A phenylalanine sits on a helix near the end of our target, with a histidine, a leucine and a threonine close by and a short strand alongside. That is the site we are looking at, on a NadR/Ttd14 AAA domain-containing protein from Nitrobacteraceae, of which this sequence may be just one domain.

Here is the target: MKVINLWAGPGAGKSTTAAGLFFKMKCAGYKVELVTEYAKDLTYERQWALRRCQMHVSREQARRQARLIGQVDFCITDSPLLLGLHYARPRDLPSVQRFVERQWGLYENVNFYLNRVKPYQSYGRSGNEDGARTIDRSLRILLDERGMSYCRLDGDEHAPERILHFLKLTGHLD

And here is the starting design, a 79-residue minibinder: SKEEIKELRKELAKQAIKIFNGEETRESLKEFLDIIDRLIDVVKKYIEENGKDAKKEIEYLEYLEKSYEEYEKKKKKLQ

A model of the two together, with the target as the first chain:
């Protein structure tokens, strides 16, 4: 199974881009599923203790993705499994890292980073613009330090179309 | 062969990442177009050898040729 991972800080358009790409790929007849961010479910359910347990969050995120193996060709997610490396507390990082790296290795991963091009909106979020931009920097550092290949594009209404173009051109959709 | 197509797609992806990440120069676009052109040739050869069974490759060829024209125009606009 190929996983299309959308990397961005909060409010940079990753959920909207994931939905738009999912729509386009479904309309084109691809066997694709959308795996959304489990941590957001915990936020809306006000389950703050579970939300702070990165191992719990990472296990459920991984389970939602793994259940698709052998059933679809593509998974689109706005919560890449390696994102857990950013959110894990230092004391939990060794165990979280072993887990998410093993799960990451089950898939062929294609990575896109969304540049923030819209003003930050705090609606439905617990952070602010400065905190969101700090996360943006930390995610780019994470990707670069791990030597990961990723394609950068603006997190706007054209992002789904540009992602689809890259996937078609490079043969990822065969 | 399908193996040749697979290897050229890997080369194309590396160069596409550079283009998408903001390295749009006449030189980088020329390298990108050269890879697409080689890929067109290999896909055409595969279609000739496999005929009607190469439906996916025929669609891909059309997409490659359209993409070549778009990036060629983009390159011509650079000074």
């Amino acid at each position: 199974m190929k996983v299309i991972n959308l990397w961005a800080g909060p409010g940079a358009g990753k959920s909207t881009t994931a939905a738009g790409l999912f729509f386009k790929m479904k309309c084109a007849g691809y066997k694709v599923e959308l795996v959304t961010e489990y941590a957001k479910d915990l936020t809306y359910e006000r389950q703050w203790a579970l939300r702070r347990c990165q191992m719990h969050v990472s296990r459920e995120q991984a389970r939602r993705q793994a259940r698709l193996i052998g059933q679809v060709d593509f998974c689109i997610t706005d919560s890449p499994l390696l994102l857990g490396l950013h959110y894990a507390r230092p004391r939990d990082l060794p165990s979280v890292q072993r887990f998410v790296e093993r799960q990451w290795g089950l898939y062929e991963n294609v990575n896109f980073y969304l540049n923030r091009v819209k003003p930050y909106q705090s609606y439905g979020r617990s952070g602010n613009e400065d905190g969101a931009r700090t996360i943006d920097r930390s995610l780019r550092i994470l990707l670069d330090e791990r030597g990961m290949s990723y394609c950068r594009l603006d997190g706007d209404e054209h992002a789904p179309e540009r992602i689809l173009h890259f996937l078609k051109l490079t043969g990822h959709l065969d | 062969s399908k193996e040749e197509i697979k290897e050229l797609r890997k080369e194309l992806a590396k160069q596409a990442i550079k283009i998408f990440n903001g390295e749009e120069t006449r030189e980088s676009l020329k390298e990108f177009l050269d890879i697409i052109d080689r890929l067109i040739d290999v896909v055409k050869k595969y279609i000739e050898e496999n005929g009607k069974d190469a439906k996916k490759e025929i669609e891909y060829l059309e997409y490659l040729e359209k993409s070549y024209e778009e990036y060629e125009k983009k390159k011509k606009k650079l000074q």

The structures are computed, as is the direction of every change in binding, and no measurement confirms either.

The binder's first helix lays A16, I17 and F20 against that phenylalanine, the target's F166. Binder A13 rests on target T170, N21 hydrogen-bonds to the target backbone at Y150 and R152, and R9 forms a salt bridge with target D174. Binder L12, F32, Y60 and Y63 surround target L169, while Y63 and Y71 hydrogen-bond to target H165. Each variant mutates the running best and is compared with it.

Once E57K is made, the predicted interaction with the target is strengthened. The glutamate, on the binder's third helix, has no lasting contact, whereas the lysine forms a salt bridge with target D174. Binder R9 now packs against D174 too. A positive charge near that carboxylate plausibly explains the gain, and this becomes the running best.

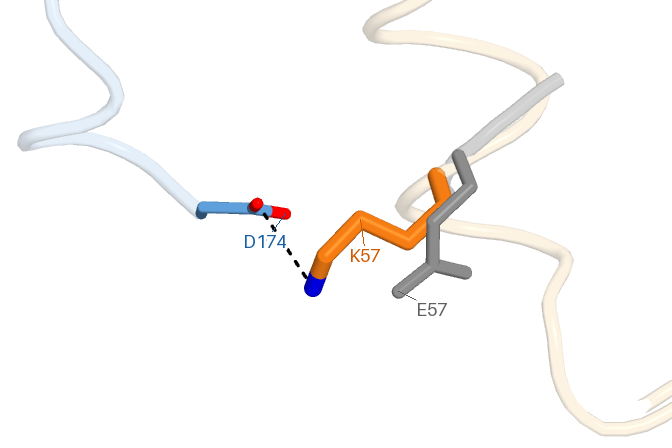
E57K beside target D174, with the old side chain in gray, the new one in orange and the target in blue. In every panel, a dashed line is a polar contact in that particular model; some don't hold up in repeat predictions, and the text doesn't count them.

Should F20M be adopted, the target is expected to be held more weakly. The binder's phenylalanine lies against target C151, R162, H165 and F166, and methionine keeps only C151 and F166. A flexible chain seems to cover this patch less well than a flat ring, so F20 stays.

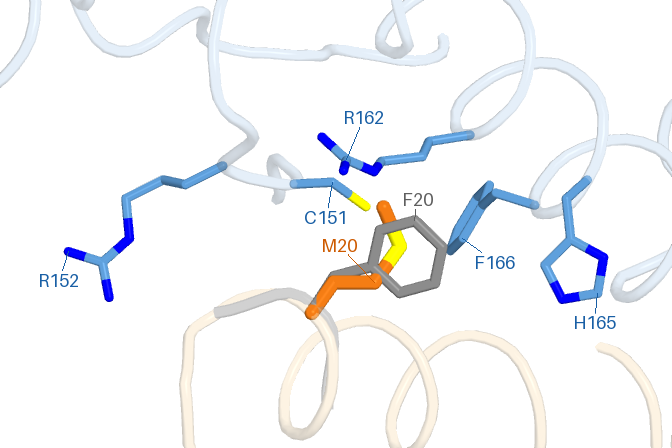
F20M among target C151, R152, R162, H165 and F166.

With F20Y and E65I, the binder is predicted to hold the target more firmly. Tyrosine keeps the ring against target C151, R162 and F166 and adds a hydrogen bond to the R162 backbone, although both it and binder Y71 stop packing on H165. Position 65, on the third helix, makes no steady contact either way. The new bond is the likelier cause, but the mutations arrive together, and both are carried forward.

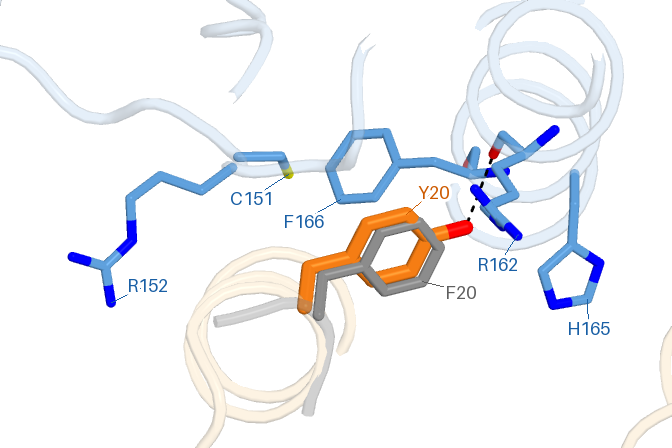
F20Y with target C151, R162, H165 and F166.

Once A13S and Y20M are made, the modelled interaction is undermined. Serine sits on target T170 just as alanine does, while methionine gives up both the packing and the hydrogen bond at target R162. That echoes the earlier methionine and points to position 20, though serine may contribute. We keep neither.

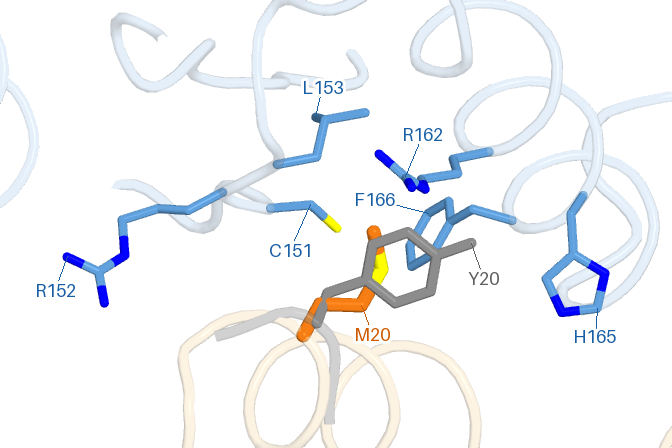
Y20M near target C151, R162 and F166.

Should E49A be adopted, the target is expected to be held about equally tightly. Neither side chain at this position on the second helix engages the target, which fits the result. The running best is unchanged.

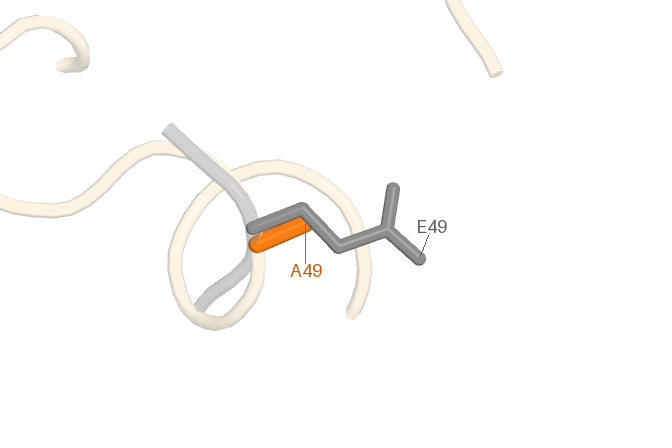
E49A, with no target residue close enough to draw.

With R9E and S67E, the binder is predicted to hold the target far less firmly. E9 still lies on target T170 and G171, but the salt bridge to D174 is gone, and the two acids may repel. On the third helix, S67 only grazes target H165 and L169, whereas E67 packs on both and hydrogen-bonds to H165. Its neighbours are disturbed: binder Y63 gains a bond to the H165 backbone but stops packing there, Y71 loses its bond to H165, and Y60 stops packing on L169. Either mutation could be responsible, and both are dropped.

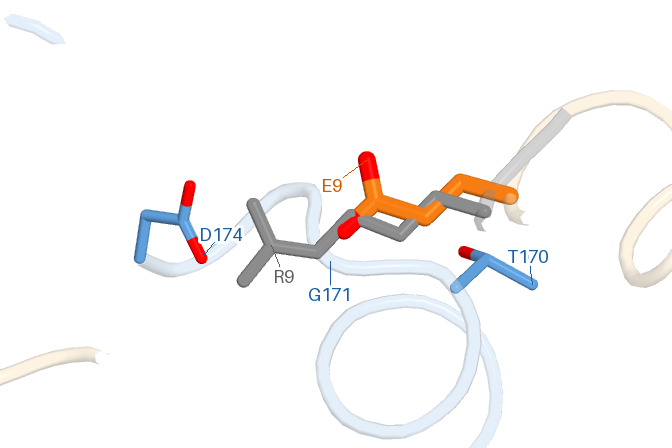
R9E beside target T170, G171 and D174.

Once F32Q and E48K are made, the computed interaction is roughly preserved. Both are on the second helix. Glutamine hardly reaches target L169, where phenylalanine packs, and position 48 stays clear of the target. Binder Y71 regains packing on H165 while I17 slips off C151. F32 appears dispensable here, but the running best stays as it is.

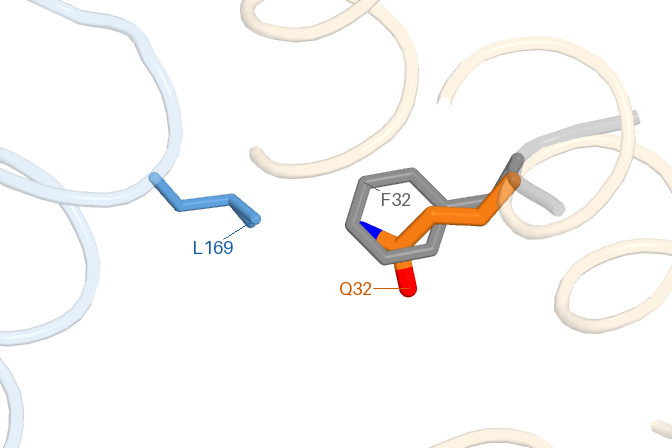
F32Q next to target L169.

Should R9Q and I40M be adopted, the target is expected to be held more tightly. Glutamine keeps arginine's packing on target T170 and G171 but loses touch with D174, which binder K57 still pairs with. Position 40, on the second helix, has no steady contact before or after. Elsewhere, binder E23 gains a salt bridge to target R152, Y71 packs on H165, and I17 leaves C151. Those indirect gains may matter, but we cannot assign them to either mutation. Both join the running best.

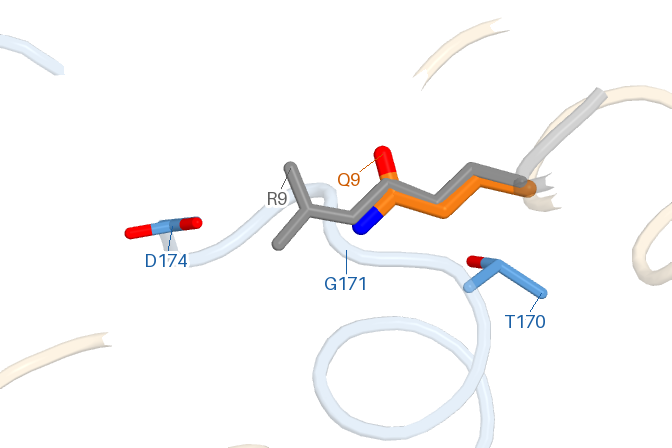
R9Q with target T170, G171 and D174.

With I17S and Y20A, the modelled binder holds the target much less firmly. Both positions leave target F166: serine moves to C151, and alanine merely brushes the strand, without tyrosine's bonds to the backbone of R162 and F166. Binder Q9, A13 and N21 lose contacts as well. Shrinking two large side chains probably loosens the whole first helix, and we discard the pair.

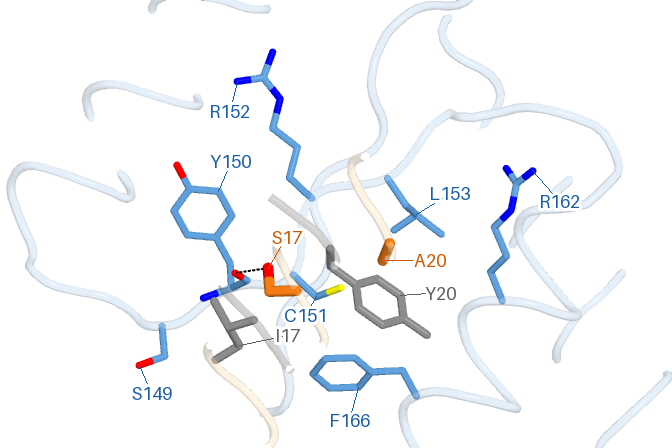
I17S and Y20A near target C151, R152, R162 and F166.

Once A13L and Y63M are made, the predicted interaction is badly undermined. No reliable placement of the binder emerges, so we can reason only from the old contacts. Leucine may crowd target T170, and methionine lacks the ring and hydroxyl that Y63 offers to target H165, K168 and L169. Neither is kept.

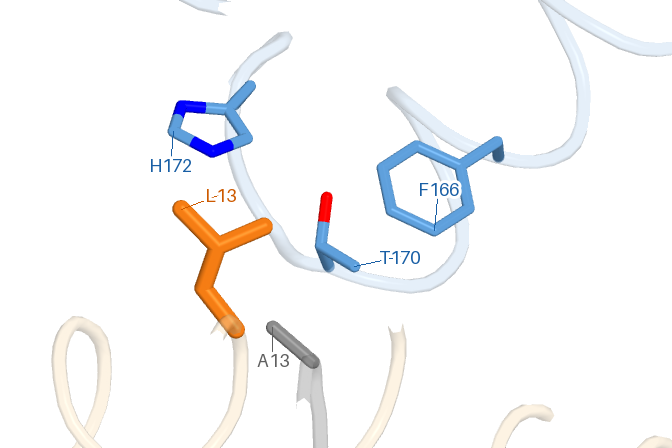
A13L beside target F166, T170 and H172.

Should A13L and E23Y be adopted, the target is expected to be held far more weakly. Again the model cannot settle on a pose. Tyrosine in the binder's loop cannot replace the salt bridge from E23 to target R152. The shared leucine raises the suspicion that there is little room against T170, though it is never tested alone. The running best stands.

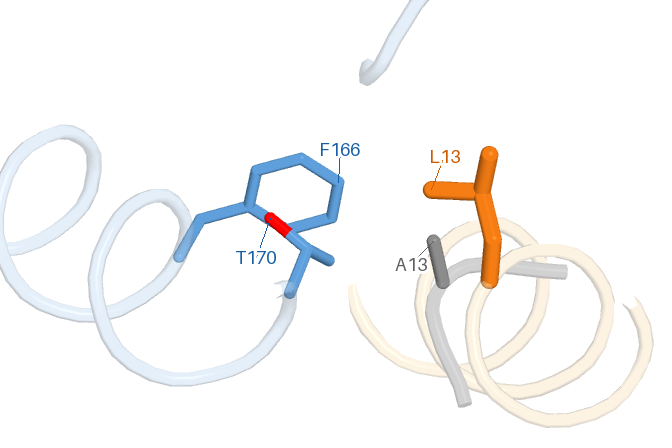
A13L with target F166 and T170.

With I17T and Y63F, the binder is predicted to hold the target less firmly. Threonine trades target F166 for C151. Phenylalanine keeps the packing on target H165, K168 and L169 but has no hydroxyl to bond to H165. The salt bridges from binder E23 and K57 also disappear, as does the bond from Y20 to the F166 backbone. The blame cannot be divided, and we leave both behind.

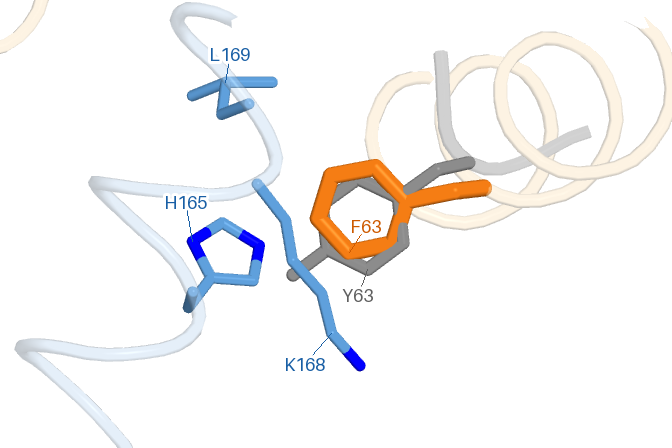
Y63F against target H165, K168 and L169.

Once I17Q and Y20R are made, the computed interaction is severely weakened. Both side chains abandon target F166. Glutamine packs on target Y150 and bonds to its backbone, arginine ends up against the like charge of target R152, and binder N21 loses its hydrogen bonds to the backbone there. Polar replacements seem a poor match for this hydrophobic patch, so I17 and Y20 remain.

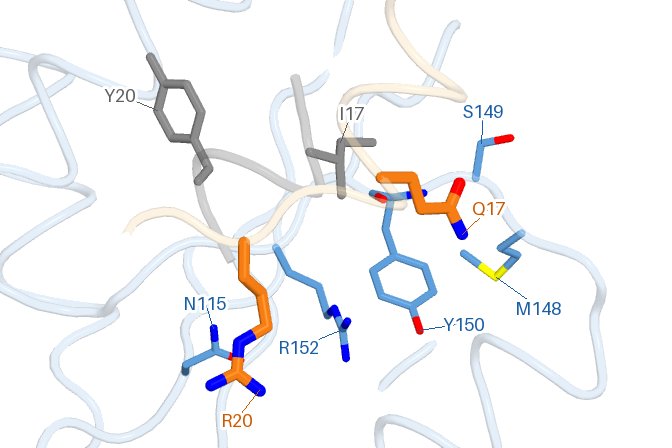
I17Q and Y20R near target S149, Y150 and R152, with the old binder laid onto the new pose.

Should A13T and K14P be adopted, the target is expected to be held more weakly. Threonine only skims target F166 and T170, where alanine rests on T170. Position 14 has no steady contact, but proline may distort the first helix. Binder K57 loses its salt bridge and Y71 its packing on H165, and new contacts from Q9 to D174, I17 to C151 and Y20 to H165 apparently do not compensate. We keep neither.

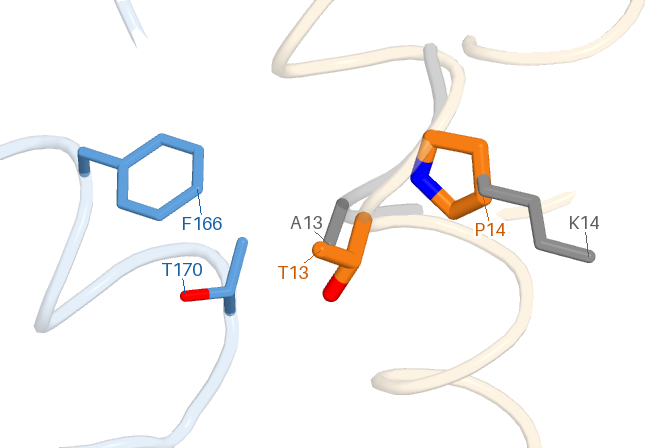
A13T and K14P near target F166 and T170.

With K57I and Y63P, the modelled binder holds the target far less firmly. Isoleucine loses lysine's hold on target D174, although binder Q9 picks up a hydrogen bond there. Proline scarcely reaches target K168 and L169, and H165 loses both Y63 and Y71. The pair removes a charge and a ring and probably bends the third helix, so it is set aside.

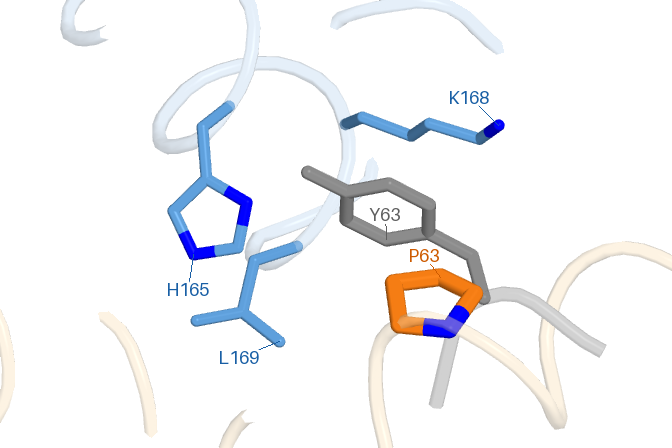
Y63P beside target H165, K168 and L169.

Once Q9L is made, the predicted interaction is sharply undermined. Glutamine lies on target T170 and G171, but with leucine there is no dependable pose, and so no new contacts to explain the loss. Perhaps a branched, greasy side chain fits this edge poorly. Q9 stays.

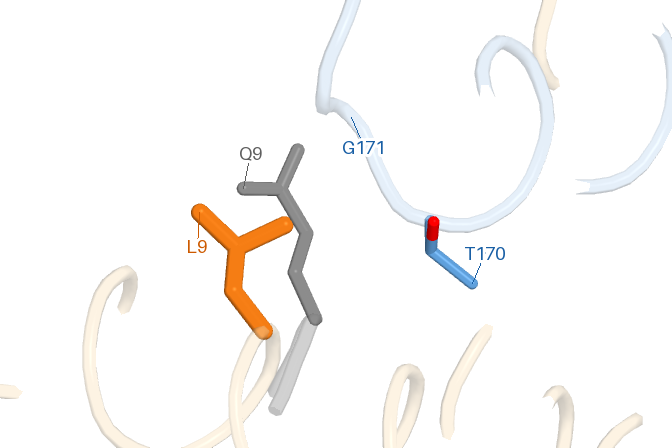
Q9L near target T170 and G171, with the variant laid onto the earlier design's pose.

Should A16G and Y63H be adopted, the target is expected to be held much more weakly. The binder's placement is again uncertain. Glycine removes the methyl that touches target F166 and may destabilize the first helix, while histidine offers a smaller, more polar ring to target H165, K168 and L169. Both are dropped.

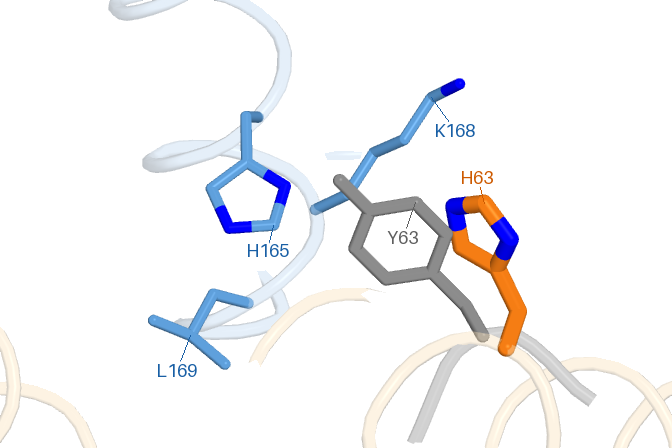
Y63H with target H165, K168 and L169.

With E23D and L64K, the binder is predicted to hold the target far less firmly. There is no trustworthy pose to inspect. The shorter aspartate may fall short of target R152, and lysine puts a charge on the third helix where leucine lightly touches target L169. Either could matter, and neither is kept.

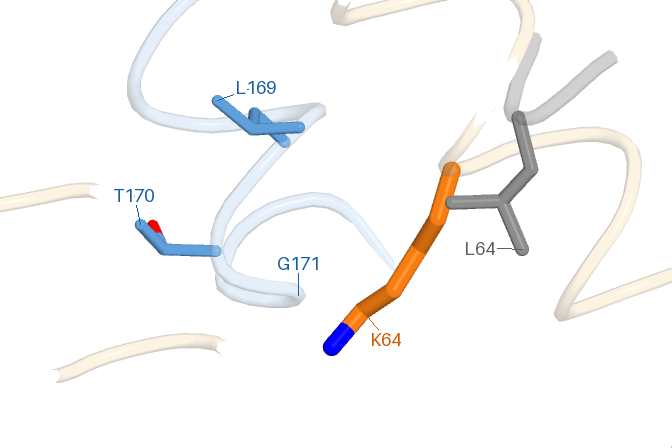
L64K near target L169, T170 and G171.

The best design overall therefore carries R9Q, F20Y, I40M, E57K and E65I. Its modelled interface is confident, and it is predicted to bind far better than the start.

Here is its sequence: SKEEIKELQKELAKQAIKIYNGEETRESLKEFLDIIDRLMDVVKKYIEENGKDAKKKIEYLEYLIKSYEEYEKKKKKLQ

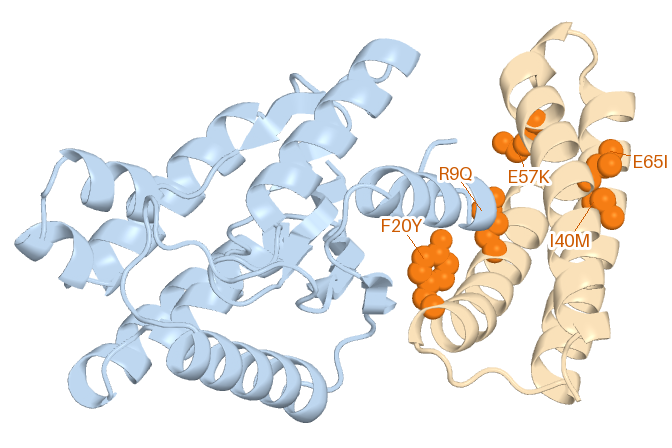
The whole final complex, with the target in pale blue, the binder in pale orange and the side chains that differ from the start as orange spheres.

So what does this target want? The predictions favor hydrophobic cover for its F166, from binder A16, I17 and an aromatic ring at 20, preferably a tyrosine that also bonds to the target backbone. They favor tyrosines at binder 60, 63 and 71 around target L169 and H165, and a small alanine at 13 against T170. At the edges, the favored design pairs binder K57 with target D174 and binder E23 with target R152, uses N21 to bond to the backbone at Y150 and R152, and lays a neutral, polar glutamine at 9 over T170 and G171.

The predictions argue most directly against methionine at binder position 20 and leucine at 9. From paired mutations, and so less certainly, they also discourage bulk at 13, polar residues at 17, alanine or arginine at 20, replacing Y63, putting proline or glycine in the contacting helices, and placing like charges opposite target R152 or D174.